Engineer: The site on this target, a DUF6455 domain-containing protein from Thalassobaculum, mixes greasy helical surface with charged and polar side chains. How does a nanobody cover one while accommodating the other?

The target is: MLGTRWVEEHSALFGRMAERKGVDWSKVTGPADAIAVRHAVHACLSCRDVAACRTALDAPADTPQDMEFCPNRELFERFTRTG

The starting nanobody is: QVQLVESGGGLVQAGGSLRLSCAASGNLLFILGGGWYRQTPGSQRELVATIYLLIDDSAGNTNYVDSVKGRFTISGDNAKNTVYLQMSSLKPEDTAVYYCNLGAFLLRGGKFEKYWGQGTQVTVSS

A model of the two together, with the target as the first chain:
Amino acid sequence: MLGTRWVEEHSALFGRMAERKGVDWSKVTGPADAIAVRHAVHACLSCRDVAACRTALDAPADTPQDMEFCPNRELFERFTRTG
Amino acid sequence: QVQLVESGGGLVQAGGSLRLSCAASGNLLFILGGGWYRQTPGSQRELVATIYLLIDDSAGNTNYVDSVKGRFTISGDNAKNTVYLQMSSLKPEDTAVYYCNLGAFLLRGGKFEKYWGQGTQVTVSS
């Protein structure tokens, strides 16, 4: 059962991970992209690896981190700034 | 920036029905859910109903105040960035200003923010 506080906390982690991965929000341009982001946020709300996510995000951005636990790695790569 | 507009209020006879809408517009990607609250003069704003929208817009977690259970239904539609309150079997004690609150994911920055509407009057006559 998802409460408002839980939604806010996990949405913040989603935003931090997207920033760490270099997401460029200007690449989200149409309904299909919005749907993909919505799916990714919901995947994060259901994620059971919150502790691993926080540990990785609390480390400095230039420190190598294993982020294979994240269900959204493909979505973030889709919208990355590099290209 | 995001703005909310409530609509669907008005005057209705006891036993009647109304459907309130709360539509978000502006720089948002989608809504995650929301709620309806109501207030009468001299009282604090009280929760009426809340909803968390599943990925298919079906209701996930919902809450209702006891006095409206079985009579009111909250729902949402991400295609329209809107949350609804279907009000049936209305009673004079349901008379109040109804306010919506929506949680939205913003287009810029990938942030979740909550927004309040300005209110819509519902008046139920005997």
């Amino acid at each position: 059962m998802l409460g408002t506080r839980w939604v806010e906390e996990h949405s913040a982690l989603f935003g931090r991970m997207a920033e760490r991965k270099g997401v460029d929000w200007s690449k989200v341009t149409g309904p299909a992209d919005a749907i993909a982001v919505r799916h990714a946020v919901h995947a994060c709300l259901s994620c059971r690896d919150v502790a691993a996510c926080r540990t990785a995000l609390d480390a400095p951005a230039d420190t190598p981190q294993d982020m294979e636990f994240c269900p959204n790695r493909e979505l973030f790569e889709r919208f990355t700034r590099t290209g | 920036q995001v703005q909310l507009v409530e609509s669907g209020g008005g005057l209705v006879q006891a036993g009647g029905s109304l459907r309130l809408s709360c539509a978000a517009s502006g720089n948002l990607l989608f809504i995650l859910g929301g709620g309806w609250y109501r207030q009468t003069p001299g009282s604090q704003r009280e929760l009426v109903a809340t909803i968390y929208l599943l990925i298919d817009d079906s209701a996930g977690n919902t809450n209702y105040v006891d006095s409206v259970k079985g009579r009111f239904t909250i729902s949402g539609d991400n295609a329209k960035n809107t949350v609804y309150l279907q009000m049936s079997s209305l009673k004079p004690e349901d008379t109040a200003v109804y306010y919506c609150n929506l949680g939205a994911f913003l287009l810029r920055g990938g942030k979740f923010e909550k927004y309040w509407g300005q209110g819509t009057q519902v008046t139920v006559s005997s």

Analyst: Every structure and binding outcome here is a prediction, with nothing measured. Numbering runs sequentially along each chain, without an antibody scheme.

Engineer: In CDR1, binder L32 rests on target V7, V41 and H42, while L54 in CDR2 grazes R38 and H42. Do L32I and L54D strengthen binding?

Analyst: No, predicted binding stays about the same, so neither is kept. I32 touches only V7, while D54 gains a backbone hydrogen bond to R38. Loss and gain may cancel.

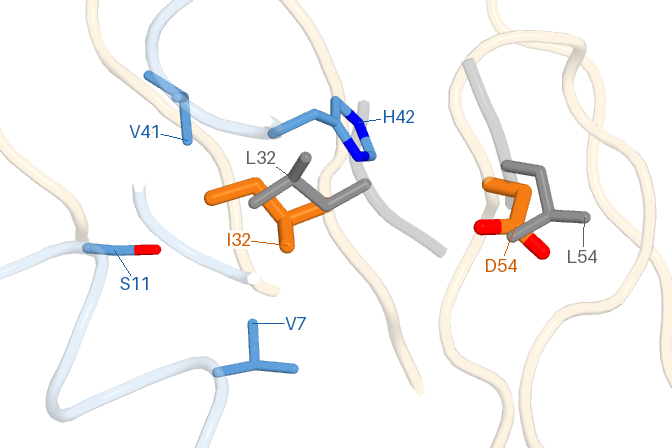
L32I and L54D near target V7, V41 and H42, with old side chains gray, new ones orange and target residues blue. In every panel, a dashed line is a polar contact in that particular model; some don't hold up in repeat predictions, and the text doesn't count them.

Engineer: Binder L29 lies against target V28 and V37, and D56 brushes R38. With L29F and D56Y, would it hold on more firmly?

Analyst: No, less firmly in the prediction, and both are dropped. The model cannot place this variant reliably, so there are no contacts to explain why.

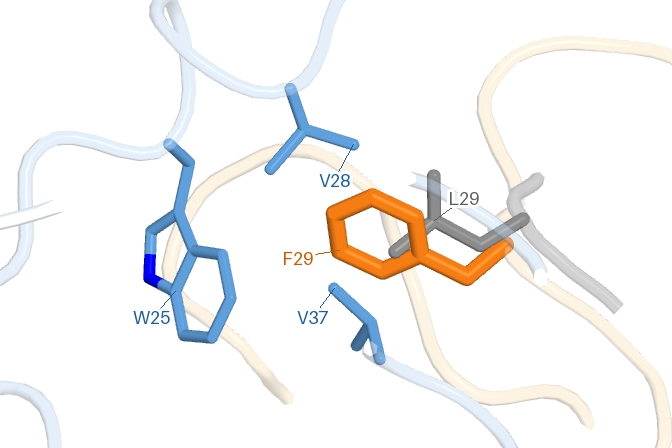
L29F near target W25, V28 and V37.

Engineer: Binder G33 has no steady contact. I55 packs against target R38, H39 and H42, with a backbone hydrogen bond to R38. Would G33L and I55L hurt?

Analyst: No, they should help, actually, and both carry forward. L55 repeats the old contacts, while L33 reaches target T4 and V7. Covering that bare surface is the likelier benefit, though neither mutation is isolated.

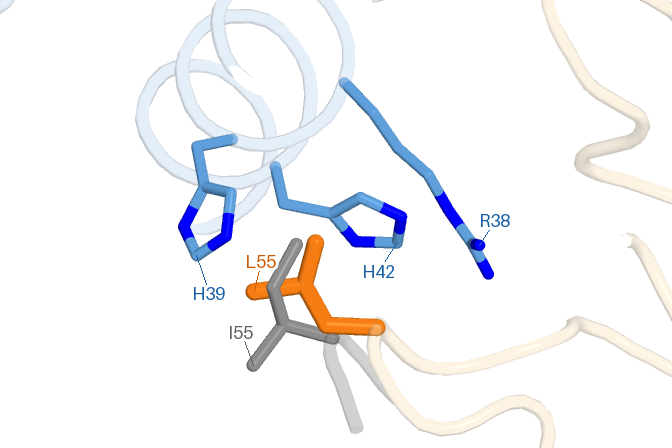
I55L beside target R38, H39 and H42.

Engineer: Those two leucines now cover target T4 and V7, and R38, H39 and H42. Rate L33I with L55I as positive, negative or null for affinity.

Analyst: Null, most likely, so the leucines stay. The isoleucines touch the same residues, suggesting that either branching pattern fits.

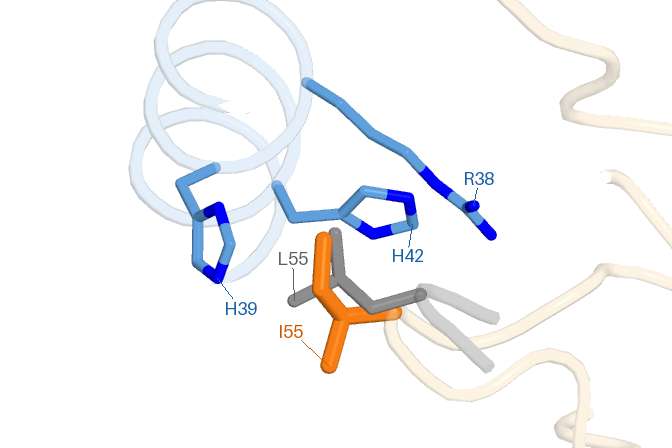
L55I beside target R38, H39 and H42.

Engineer: In CDR3, binder G103 and E113 make no lasting contact. Do G103R and E113Y strengthen binding?

Analyst: Yes, predicted binding strengthens, and both join the best design so far. R103 packs on target E8 and forms a salt bridge with it, while binder F105 and L107 gain target W25. Y113 touches nothing steadily, but losing a negative charge near acidic E8 could also help.

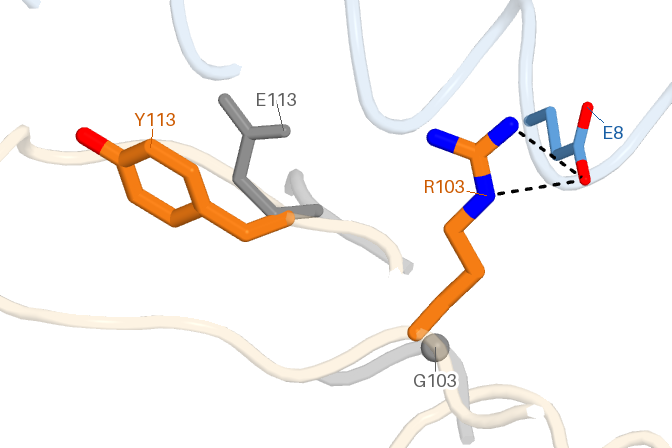
G103R and E113Y with target E8.

Engineer: Binder L53 skims target H42, and L55 lies across R38, H39 and H42. Would L53Y and L55D give a firmer hold?

Analyst: No, the modelled hold is less firm, and both are discarded. Each new residue hydrogen-bonds to H42 through backbone, but the packing at 55 disappears. Aspartate probably offers too little nonpolar surface, even beside an arginine.

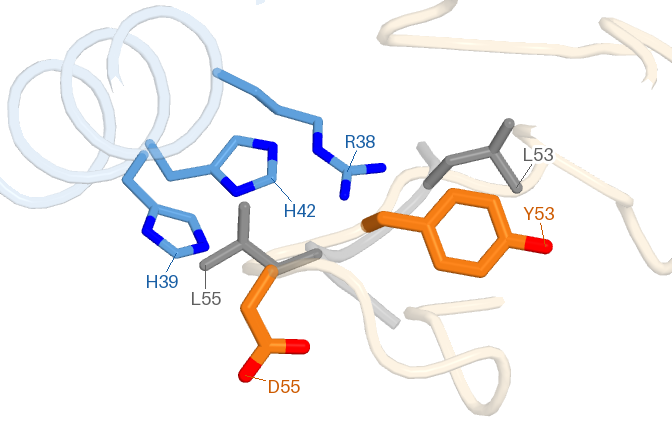
L55D and L53Y near target R38, H39 and H42.

Engineer: Binder Y52 contacts target V7, H42 and L45 and hydrogen-bonds to H42. L106 has no steady partner. Would Y52L and L106I hurt?

Analyst: No, they are predicted to help, and both are kept. L52 retains V7 and L45, and binder L53 gains a backbone hydrogen bond to H42. I106 remains out of contact. The smaller residue at 52 may let CDR2 settle better.

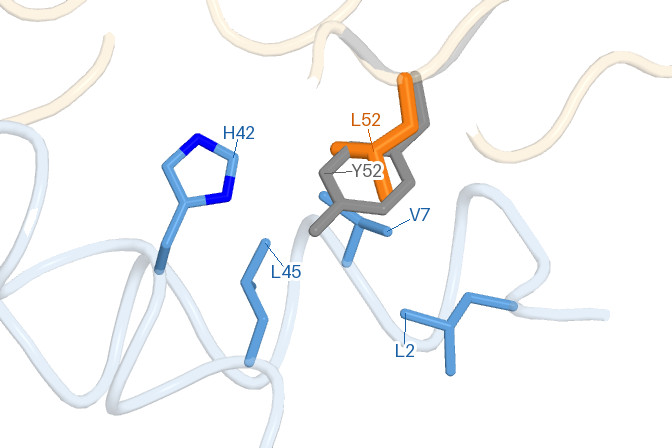
Y52L among target L2, V7, H42 and L45.

Engineer: Binder L55 still covers target R38, H39 and H42, and G110 just reaches G15 and W25. How do L55H and G110V rate for affinity?

Analyst: Strongly negative, most likely, so neither stays. H55 trades packing on R38 for a backbone hydrogen bond, V110 meets W25, and binder K114 loses its salt bridge to target E8. Histidine may suit this polar cluster poorly, or valine may distort a loop that needs glycine's flexibility.

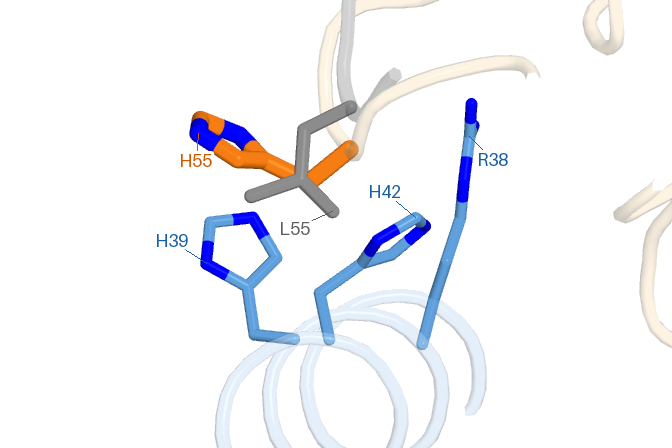
L55H beside target R38, H39 and H42.

Engineer: Binder L29 now touches target A34 and V37, and F105 touches F14 and W25. Do L29F and F105M strengthen binding?

Analyst: No, predicted binding gets weaker, and both are dropped. F29 keeps the same partners. M105 swaps W25 for V37, and binder L107 loses target W25 and V28. The ring at 105 may organize this aromatic corner, though L29F has now appeared in two setbacks.

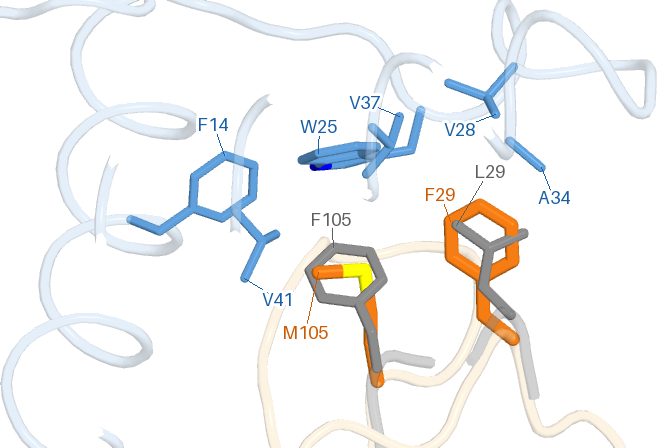
F105M and L29F near target F14, W25, A34 and V37.

Engineer: Binder L32 sits on target V7, V41 and H42, and L52 on V7 and L45. Would it grip more firmly with L32A and L52F?

Analyst: No, far less firmly by prediction, so both leucines remain. A32 loses all steady contact. F52 adds target L2, but binder L53 loses its bond to H42 and D57 its salt bridge to R38. Alanine probably leaves a gap, and the ring may displace CDR2.

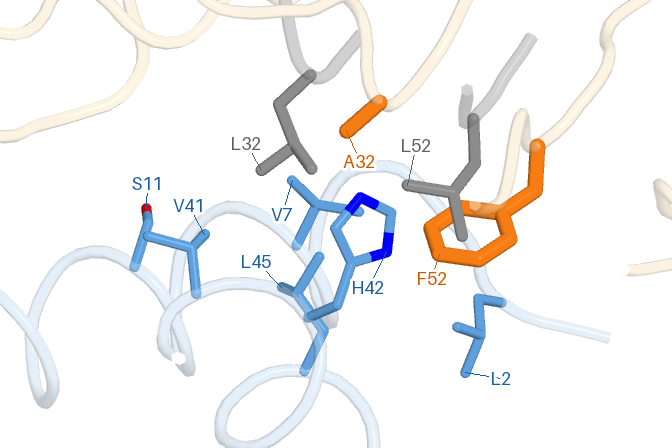
L52F and L32A near target L2, V7, V41, H42 and L45.

Engineer: Binder F30 packs against target V37, R38 and V41, and D57 pairs with R38's charge. Would F30D and D57N hurt?

Analyst: Yes, they are predicted to hurt badly, and neither is kept. D30 forms a salt bridge to R38 and a hydrogen bond to H42 but abandons both valines, and N57 loses contact. Relocating the salt bridge apparently cannot repay the lost hydrophobic cover.

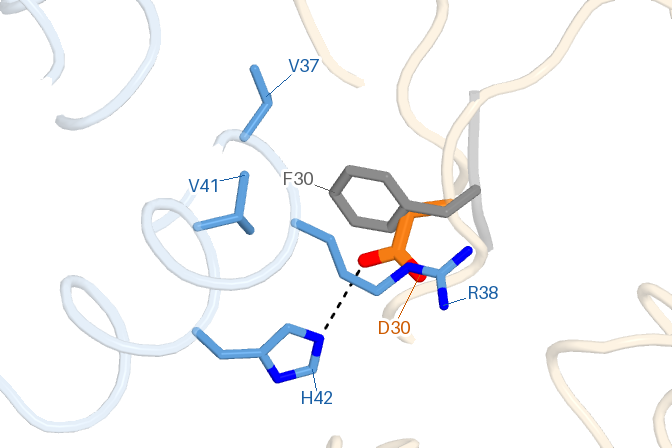
F30D near target V37, R38, V41 and H42.

Engineer: Binder L33 covers target T4 and V7, and L107 covers W25 and V28. What is your affinity rating for L33Y with L107D?

Analyst: Strongly negative, most likely, and both are set aside. Y33 hydrogen-bonds to T4 but leaves V7, while D107 makes no steady contact. Both give up nonpolar packing, so either could be responsible.

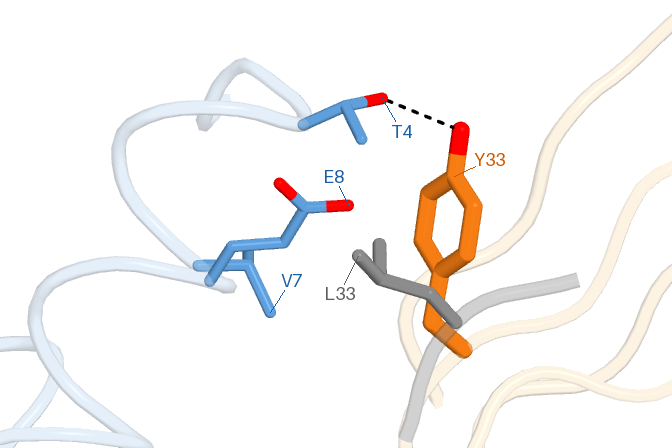
L33Y near target T4, V7 and E8.

Engineer: Binder L107 still meets target W25 and V28, and F112 rests on S11 and V41. Do L107M and F112Q strengthen binding?

Analyst: No, computed binding gets much weaker, so neither carries forward. M107 loses both partners, and Q112 has only a hydrogen bond to S11. Since even greasy methionine disengages, shape may matter at 107, though losing the ring at 112 could also explain the drop.

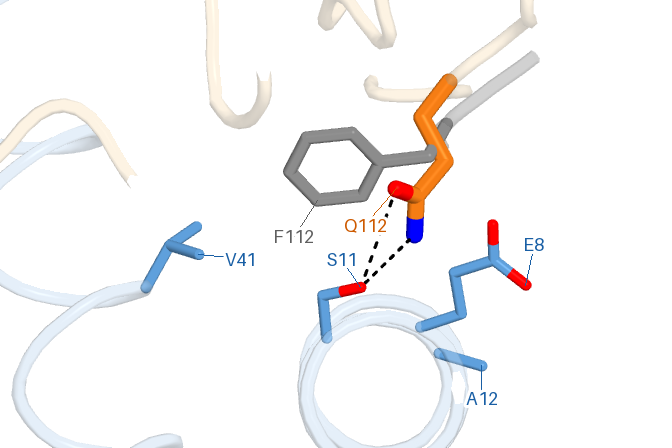
F112Q near target E8, S11 and V41.

Engineer: Binder R103 now packs on target E8 and hydrogen-bonds to its backbone and to S11. K111 has no stable contact. Would R103Y and K111R make the hold firmer?

Analyst: Yes, firmer in the prediction, and both enter the best design so far. Y103 makes the same contacts and R111 makes none, so contacts alone don't explain it. Perhaps a stiffer side chain pays less to be held in place.

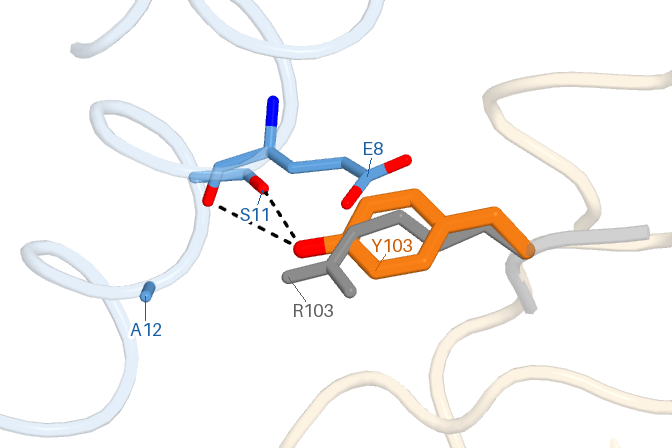
R103Y beside target E8, S11 and A12.

Engineer: Binder S58 has no regular partner, while Y103 engages target E8 and S11. Would S58T and Y103R hurt?

Analyst: Yes, they are predicted to hurt, so S58 and Y103 stay. T58 makes no steady contact, and arginine again matches tyrosine's contacts. With R111 still present, this points toward tyrosine as the previous round's benefit, although S58T clouds the comparison.

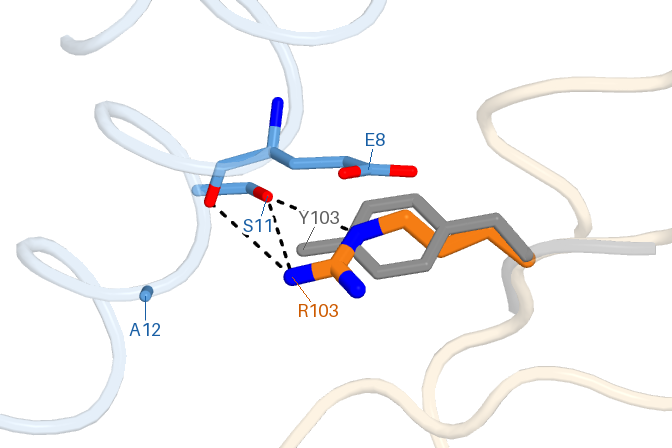
Y103R beside target E8, S11 and A12.

Engineer: Binder L29 contacts target A34 and V37, and Y103 holds E8 and S11. Are L29M and Y103A positive, negative or null for affinity?

Analyst: Heavily negative, most likely, and both are dropped. M29 preserves its contacts, but A103 reaches nothing and binder L33 loses target T4. Emptying the space beside E8 is the probable cause.

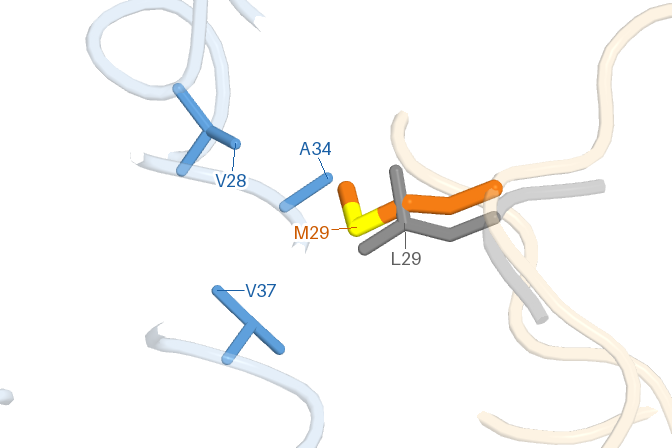
L29M near target V28, A34 and V37.

Engineer: Binder L54 makes a backbone hydrogen bond to target R38, and Y103 bonds to E8 and S11. Do L54Y and Y103F strengthen binding?

Analyst: No, modelled binding gets weaker, and neither is kept. Y54 retains its bond. F103 packs on E8 and S11 but has no hydroxyl to bond with them. That may be the cost, though the added bulk at 54 could contribute.

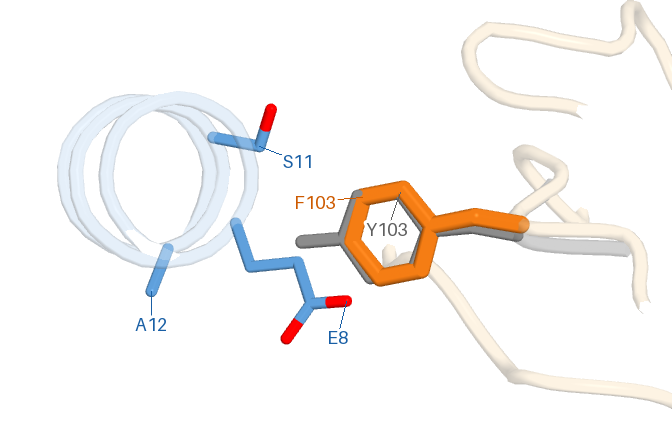
Y103F beside target E8, S11 and A12.

Engineer: Binder L55 spans target R38, H39 and H42, and Y103 still meets E8 and S11. Would L55V and Y103L hold more firmly?

Analyst: No, about as firmly as before in the prediction, so the design is unchanged. V55 keeps all three partners and adds a backbone hydrogen bond to R38. L103 only packs on E8. Tyrosine's hydrogen bonds may therefore be dispensable, or valine may compensate.

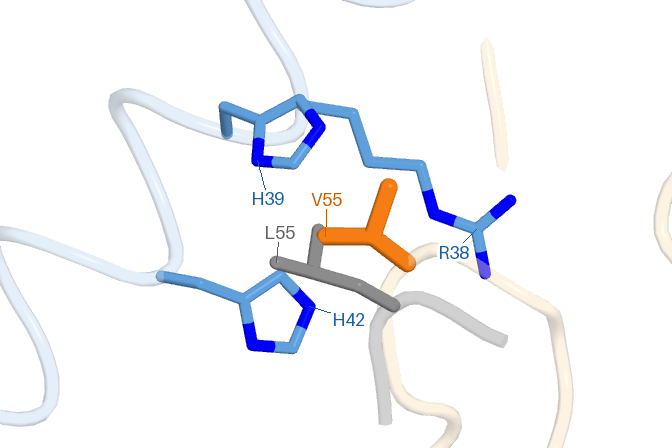
L55V beside target R38, H39 and H42.

Engineer: Which design comes out best overall?

Analyst: The one carrying G33L, Y52L, I55L, G103Y, L106I, K111R and E113Y. It is predicted to bind far better than the start, with a confidently modelled interface.

Its sequence is: QVQLVESGGGLVQAGGSLRLSCAASGNLLFILLGGWYRQTPGSQRELVATILLLLDDSAGNTNYVDSVKGRFTISGDNAKNTVYLQMSSLKPEDTAVYYCNLYAFILRGGRFYKYWGQGTQVTVSS

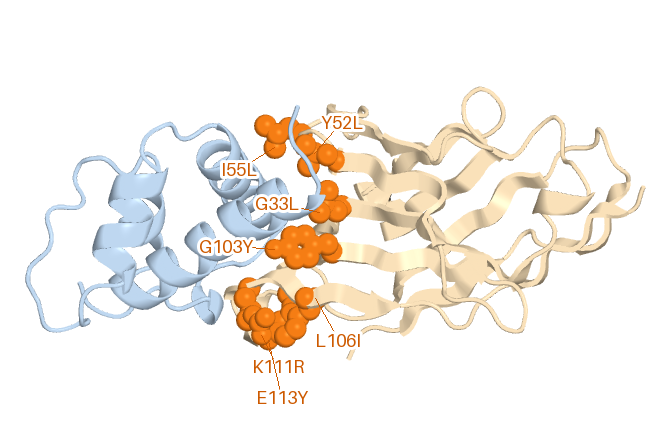
The final complex, with the target pale blue, the binder pale orange and side chains that differ from the start as orange spheres.

Engineer: What does this target want from a binder?

Analyst: The predictions favor broad, closely fitted hydrophobic cover. On the binder, that means leucines at 32 and 52 and leucine or isoleucine at 33 around target V7, with F30 over V37, R38 and V41. Position 55 suits leucine, isoleucine or valine against target R38, H39 and H42. Binder L29, F105 and L107 cover the patch around target F14, W25, V28 and V37, and F112 covers S11 and V41.

Position 103 needs enough side chain to reach target E8, with tyrosine favored and leucine a possible alternative. Binder D57 and K114 supply salt bridges to target R38 and E8, while the CDR2 backbone bonds to R38 and H42.

The predictions discourage alanine at 32 or 103, rings at 29, 33 or 52, and trading nonpolar packing for polar contacts at 30, 55, 107 or 112. Because the mutations come in pairs, each single-position preference remains an inference.